Side-chain replacements in a minibinder against a Sorangium cellulosum DUF4440 protein

The surface this binder covered was a set of strands bordered by loops and a helix, with many aromatic side chains and some polar and acidic ones. It belongs to a DUF4440 domain-containing protein from Sorangium cellulosum, which the 93-residue minibinder approached mainly with its third and fourth helices. All structures and outcomes here were computed, so experiments might tell a different story.

Target sequence: MAPRTSMTDEHPAFGQAIRDVMERRARALVTRDLAELALLLADDFSYVNSQGTLWGKAEYLTAVDGGALRWSAQTAEEVGVRGYGDLAVVTCVVRDEGTWHGEPFSARFRSTQVYARREGVWRYIAGQSTGLDQG

Starting binder: GLPTFEQLEAIVKSAYKANGGNKTLAKLLKELKKHYKAVEKAVEDDDLKKMNENYEKVSKILNEVYKYLDDEDKKNLDGLKQAIIQFYMGLVM

This is the structural model for those sequences.
Amino acid sequence: MAPRTSMTDEHPAFGQAIRDVMERRARALVTRDLAELALLLADDFSYVNSQGTLWGKAEYLTAVDGGALRWSAQTAEEVGVRGYGDLAVVTCVVRDEGTWHGEPFSARFRSTQVYARREGVWRYIAGQSTGLDQG
Amino acid sequence: GLPTFEQLEAIVKSAYKANGGNKTLAKLLKELKKHYKAVEKAVEDDDLKKMNENYEKVSKILNEVYKYLDDEDKKNLDGLKQAIIQFYMGLVM
Repeated sequence: MAPRTSMTDEHPAFGQAIRDVMERRARALVTRDLAELALLLADDFSYVNSQGTLWGKAEYLTAVDGGALRWSAQTAEEVGVRGYGDLAVVTCVVRDEGTWHGEPFSARFRSTQVYARREGVWRYIAGQSTGLDQG
Repeated sequence: GLPTFEQLEAIVKSAYKANGGNKTLAKLLKELKKHYKAVEKAVEDDDLKKMNENYEKVSKILNEVYKYLDDEDKKNLDGLKQAIIQFYMGLVM
């Protein structure tokens, strides 16, 4: 008789692997390391923007690279990680700080993020965020 | 959502009247309309590159407009700029 595996249980190595990817993404944004950011995103990465448009990896990276947005910090709070084999679902609050065209900003978003493990490597495969401080 | 050109226009027209129909403000308003309408179009087209290119010009125009604003209009313009920033953050996050 095999023991039942809880889909909501967090294993130390599993949860840490996901948090490591999240921290690397935040650092890549702050340092503008686009090569690192691209490595952390799956080739089939998708993102739903606030207008409801589905963006692929190339469009997302172009938006990050092509804007005048400069992160000074990105932190994740209220992080919950749920594992489903080679998939993980993250919920969190993301706080972004920086400048856009020289104007300072600070903004918070409720985020759902999906990660996939392929050939032993966890990558960000899908995301959507909703603003918490927007009108 | 994205502030409208008309919201920005109201501030510039207030400054225009307060400064005796200043010719520089009239020129700035014309250029603001051109580039902010291009920002609105770029958002409709999901073209963040054109949005950023045109907002660069809008930002410079607004910096010049600031020189003519009273304290209340400065606060109102700051609020509109923050709304634009928050809108942009929602697009890329």

Each variant was built on the best design so far, called the parent, and compared with it. Replacements always refer to the binder.

F87N/M89R was predicted to be severely damaging. In helix 4, Met89 had rested against target Leu69, Asp96, Phe105 and Phe109. Arginine kept the phenylalanines and reached Ala107 but left the other two, while Asn87 largely gave up the contact Phe87 had made with target Gln51. A charge among greasy side chains was a plausible cost, though it was not tested alone.

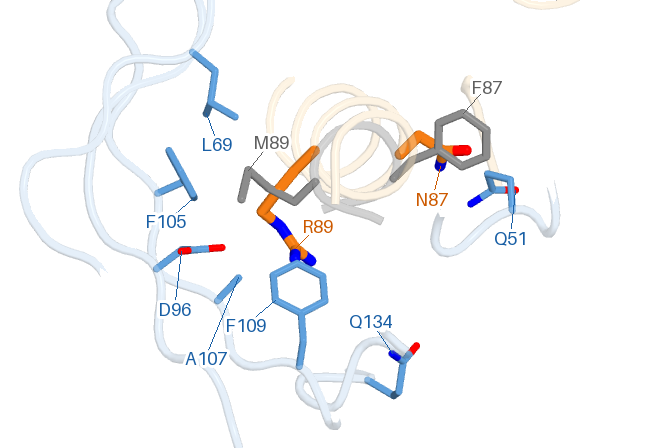
M89R and F87N near target Gln51, Leu69, Phe105 and Phe109, with old side chains gray, new ones orange and target residues blue. Here and below, any dashes link polar atoms that lie close in one sampled model; the discussion ignores those that don't recur across predictions.

Y55R/M89Y was predicted to impair binding sharply. Tyr55, in helix 3, had lain against target Trp100 and His101. The variant could not be placed reliably on the target, so losing that ring and crowding position 89 were both only possible explanations.

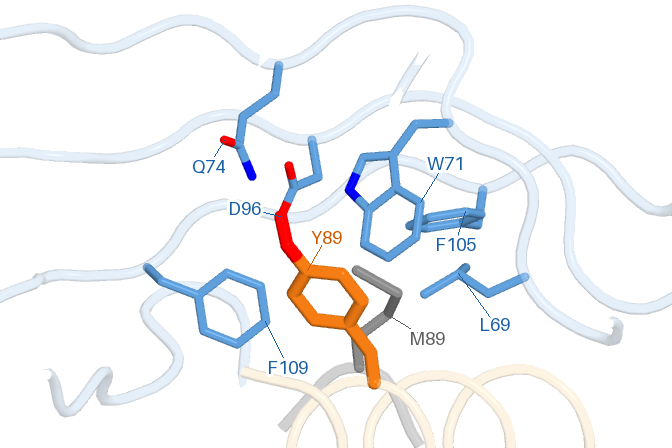
M89Y with target Leu69, Trp71, Phe105 and Phe109.

With E56D/S59T/M89S, predicted affinity was far lower, and the binding geometry was again uncertain. Glu56 had hydrogen bonded to target His101, which Ser59 only grazed. Aspartate has less reach, and serine offers little of methionine's nonpolar surface, so either may have contributed.

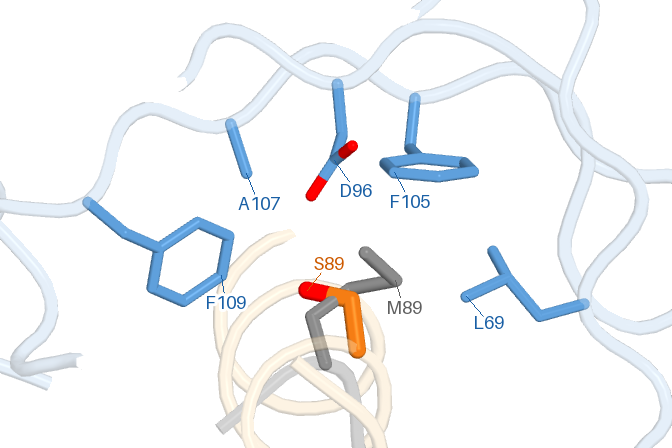
M89S with target Leu69, Asp96, Phe105 and Phe109.

E56N/Q86N was predicted to impair binding. Position 56 lost its hydrogen bond to target His101, and position 86 lost its bond to the backbone of target Ser106. Asparagine was probably too short to preserve either link.

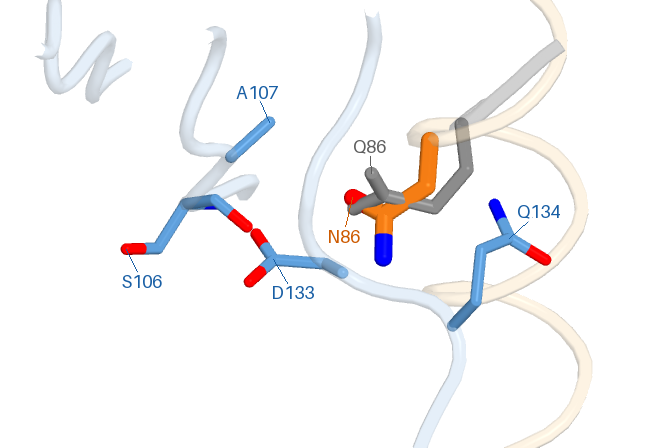
Q86N with target Ser106, Ala107 and Gln134.

Predicted affinity was lower for N52A/Q86M/M93Q. Alanine removed the hydrogen bonds from Asn52, in helix 3, to target Trp100 and His101. Met86 traded the bond to target Ser106 for contacts with Ala107 and Gln134, and the terminal Gln93 added side-chain bonds to target Tyr47 and Asp96. The gains apparently did not cover the losses.

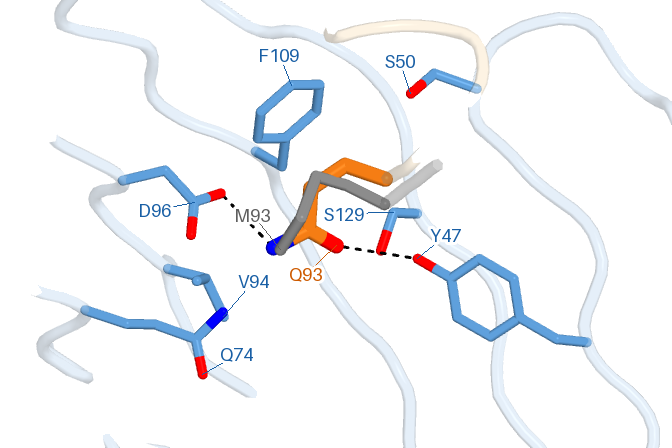
M93Q with target Tyr47, Asp96, Phe109 and Ser129.

N52G/Q86L was predicted to be damaging. Gly52 only brushed target His101, and Leu86 touched target Ala107 in place of bonding to Ser106. The same polar links had gone again, and glycine may also have loosened helix 3.

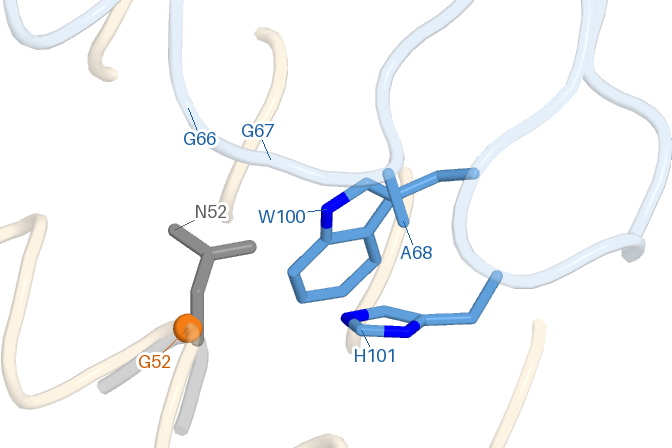
N52G with target Gly67, Trp100 and His101.

V92W gave lower predicted affinity. Val92, at the end of helix 4, had scarcely reached the target, whereas tryptophan settled against target Trp55, Tyr60, Ala63, Val64, Leu69 and Trp71. Elsewhere, binder Met51 met target Trp100 and Asn52 left target Gly67. These contacts did not explain the decline.

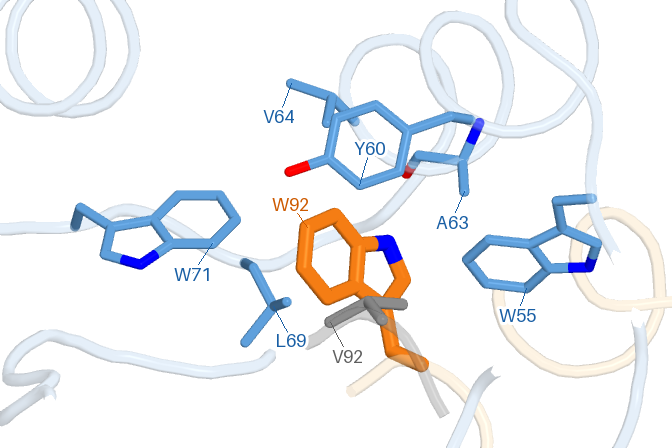
V92W with target Trp55, Tyr60, Ala63, Val64, Leu69 and Trp71.

Q82M/M89F was predicted to be highly damaging. Methionine could not reproduce the hydrogen bond from Gln82 to the backbone of target Pro104. Phe89 kept the nonpolar neighbours of Met89 but lost target Asp96. The missing bond, the rigid ring or both could have been responsible.

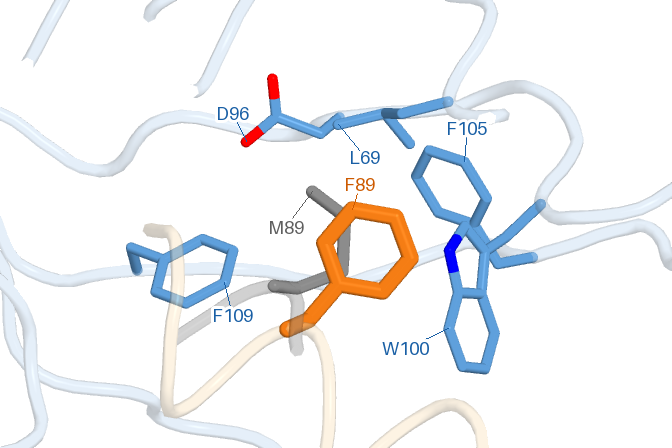
M89F with target Leu69, Asp96, Phe105 and Phe109.

For I85Y, predicted affinity was much lower. Ile85, in helix 4, had fitted against target Trp100, Glu103 and Phe105. Tyrosine kept the aromatic contacts and bonded to the backbone of target Ser106, but lost Glu103. The site probably suited a compact side chain better than a long ring.

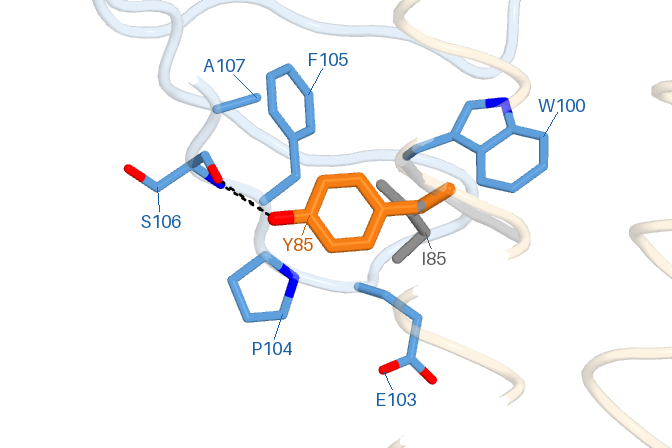
I85Y with target Trp100, Glu103, Phe105 and Ser106.

L48I was predicted to be tolerated, with little change. Leu48, in helix 3, had touched target Trp55 and Ala63, and its isomer kept only Ala63, suggesting some slack at this spot. The parent was retained.

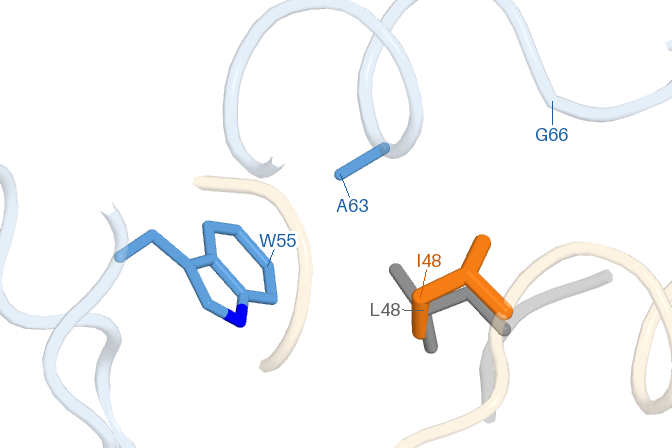
L48I with target Trp55 and Ala63.

F87L was predicted to improve binding and became the parent. Phe87 had leaned on target Gln51, yet leucine made no lasting contact. Binder Gln86 gained a hydrogen bond to target Gln134 and Met89 reached target Ala107, while Met93 left target Asp96. The benefit may have been indirect, with a smaller side chain letting helix 4 settle differently.

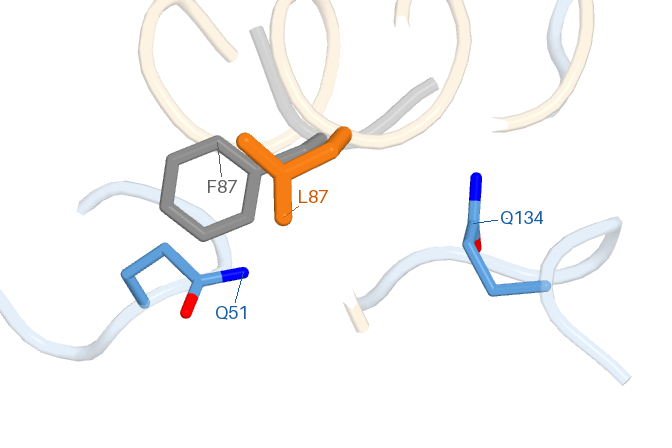
F87L with target Gln51 and Gln134.

L48F was predicted to impair binding greatly. The ring lay on target Thr62 and Ala63 and lost Trp55, and the new contacts of binder Gln86 and Met89 disappeared. Since isoleucine had also lost target Trp55 at little cost, bulk shifting the binder was the likelier cause.

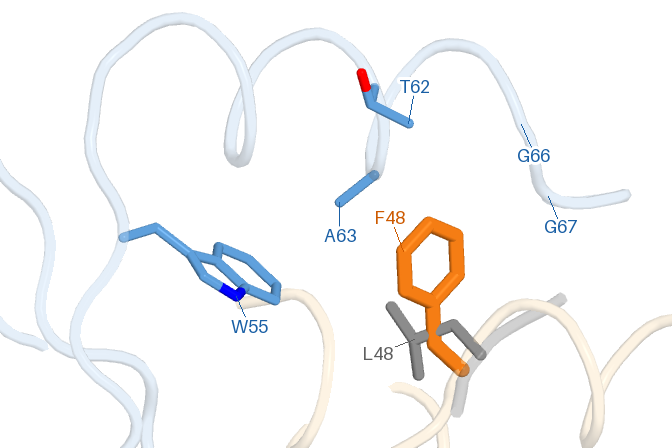
L48F with target Trp55, Thr62 and Ala63.

I85V/Q86N/Y88S had far lower predicted affinity. Val85 lost target Glu103, Asn86 lost its bonds to target Ser106 and Gln134, and Ser88 still touched target Trp100 but without a ring to cover it. Binder Gln82 also lost its bond to target Pro104. Shortening these neighbours together probably left helix 4 poorly supported.

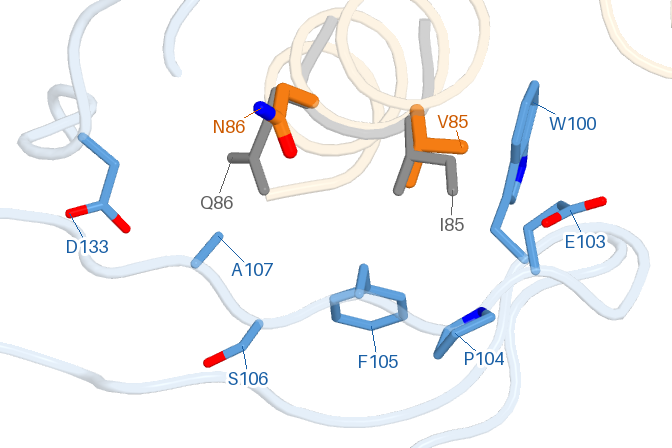
I85V and Q86N with target Trp100, Glu103, Phe105 and Ser106.

N52S/M89V/V92W was predicted to be advantageous and was carried forward. Ser52 preserved the hydrogen bonds to target Trp100 and His101 and added a backbone bond to His101. Val89 sat on target Phe105 and Phe109, and Trp92 occupied the same hydrophobic patch as before, although binder Gln86 lost its bond to target Gln134. V92W alone had been predicted to be damaging, so the smaller residues at 52 and 89, or the inherited Leu87, may have helped accommodate the ring.

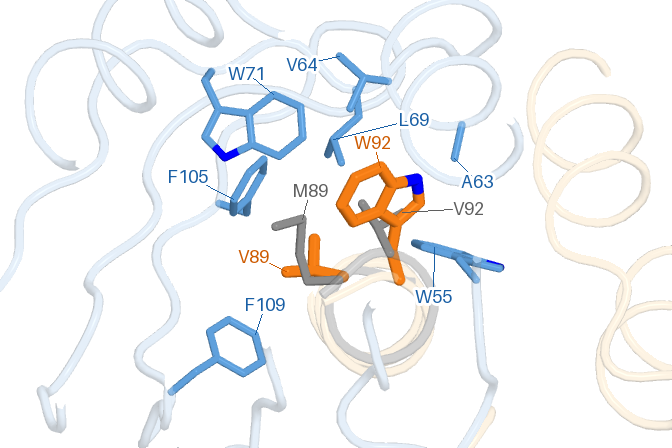
V92W and M89V with target Trp55, Leu69, Trp71, Phe105 and Phe109.

Predicted affinity was much lower with S52H/E56T. Histidine lay against target Gly67 and Ala68, abandoning serine's bonds to Trp100 and His101, and Thr56 hardly reached His101. This fitted a need for a small hydrogen-bonding residue at 52, though the two effects were not separated.

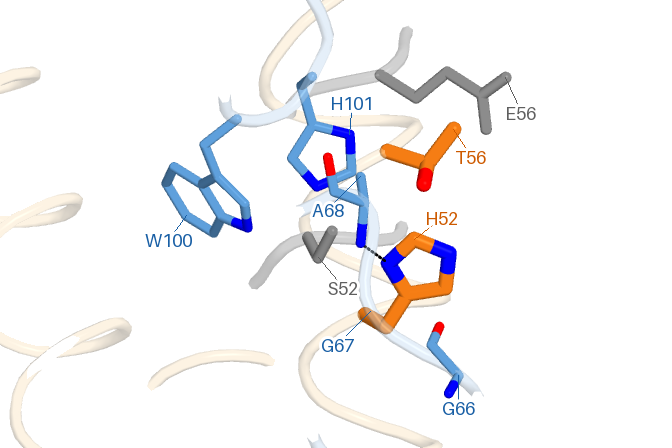
S52H and E56T with target Gly67, Ala68, Trp100 and His101.

E56R/G90N was predicted to be tolerated, with no clear gain, and the parent stayed. Arginine lay against target His101 as glutamate had, hinting that length mattered more than charge. Asn90, like glycine, only skimmed the target around Ser50 and Gln51.

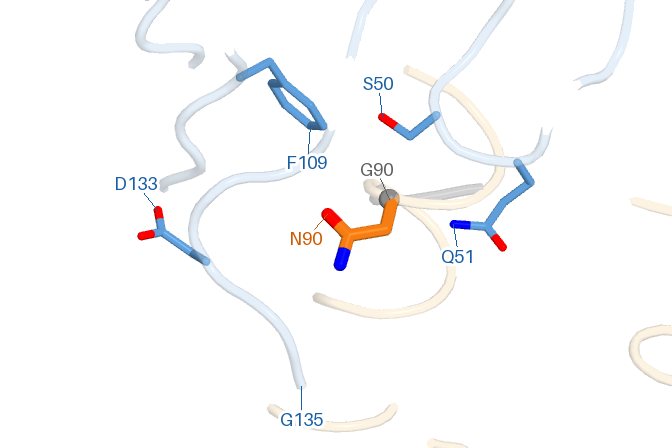
G90N with target Ser50, Gln51 and Phe109.

K81L/Y88L was predicted to be very damaging. In helix 4, Leu81 lost the salt bridge from lysine to target Glu103, and Leu88 kept target Trp100 but no longer reached Leu69. Binder Ser52 also lost its bonds to target Trp100 and His101, suggesting that the disturbance spread to helix 3.

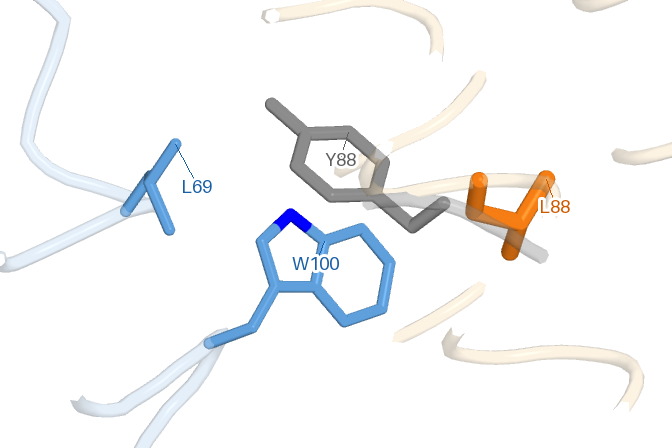
Y88L with target Leu69 and Trp100.

I85V/G90L gave higher predicted affinity and became the parent. Val85 kept isoleucine's contacts with target Trp100 and Glu103. Leu90 rested on target Gln134 and made a backbone hydrogen bond to Ser50, while binder Trp92 gained a bond to the backbone of target Ala63. Leucine favors helices more than glycine does and may have steadied this turn, but neither replacement was tested alone.

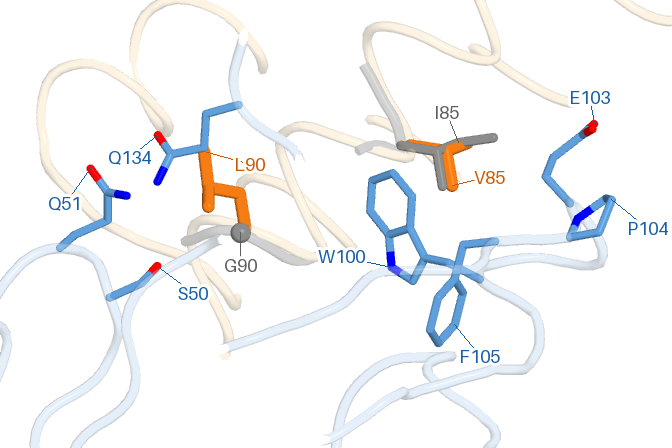
I85V and G90L with target Ser50, Trp100, Glu103 and Gln134.

V85K/Y88W/M93L was predicted to impair binding severely, and no dependable complex emerged. In the parent, Val85 and Tyr88 had both pressed on target Trp100, and Met93 had touched target Trp71, Asp96 and Phe109. Added charge, a larger ring or the loss of methionine's flexibility could each have disrupted that fit.

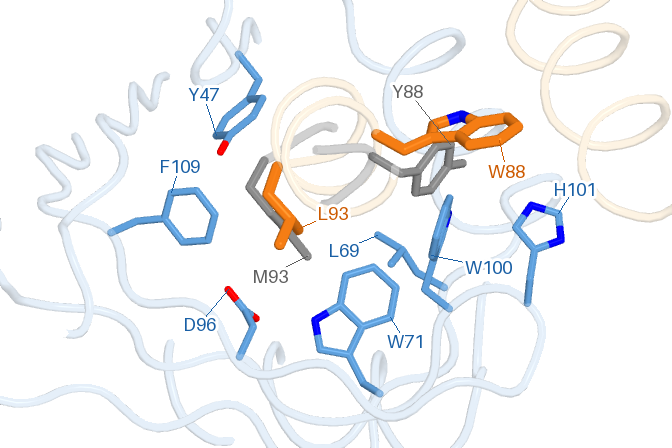
M93L and Y88W with target Leu69, Trp71, Trp100 and Phe109.

The best design combined N52S/I85V/F87L/M89V/G90L/V92W. Its predicted binding was far better than that of the starting binder, and its interface was modelled with confidence.

Final binder: GLPTFEQLEAIVKSAYKANGGNKTLAKLLKELKKHYKAVEKAVEDDDLKKMSENYEKVSKILNEVYKYLDDEDKKNLDGLKQAIVQLYVLLWM

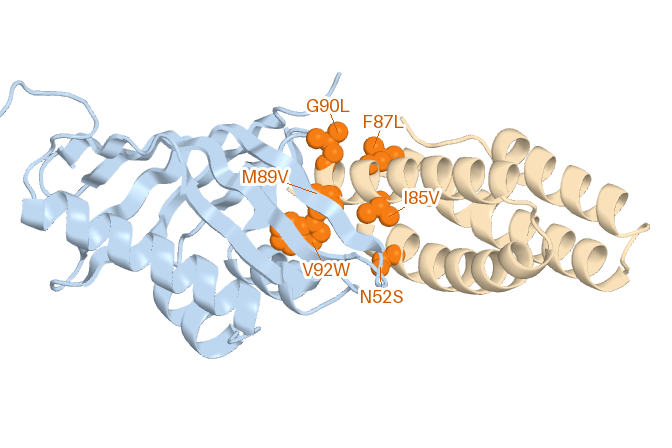
The final complex, with the target pale blue, the binder pale orange and side chains that differ from the start as orange spheres.

Overall, the predictions favored close coverage of target Trp100 and His101 by a small hydrogen-bonding residue at binder position 52, tyrosines at 55 and 88, and a long side chain at 56. Along helix 4, they favored compact nonpolar residues at 85 and 89, facing the target's Trp100, Phe105 and Phe109, with leucines at 87 and 90. Tryptophan at 92 filled the patch around target Trp55 and Trp71, but was favored only in company with other replacements. The best design also kept Lys81 paired with target Glu103, Gln82 bonded to the backbone of Pro104, and Met93 against Trp71 and Phe109.

The predictions argued against aromatic bulk at 48 and 85 and, less firmly because those replacements came in groups, against rings, arginine or serine at 89, replacing Tyr88 or Gln86, and losing the hydrogen bonds at 52. Extra contacts alone did not reliably raise predicted affinity.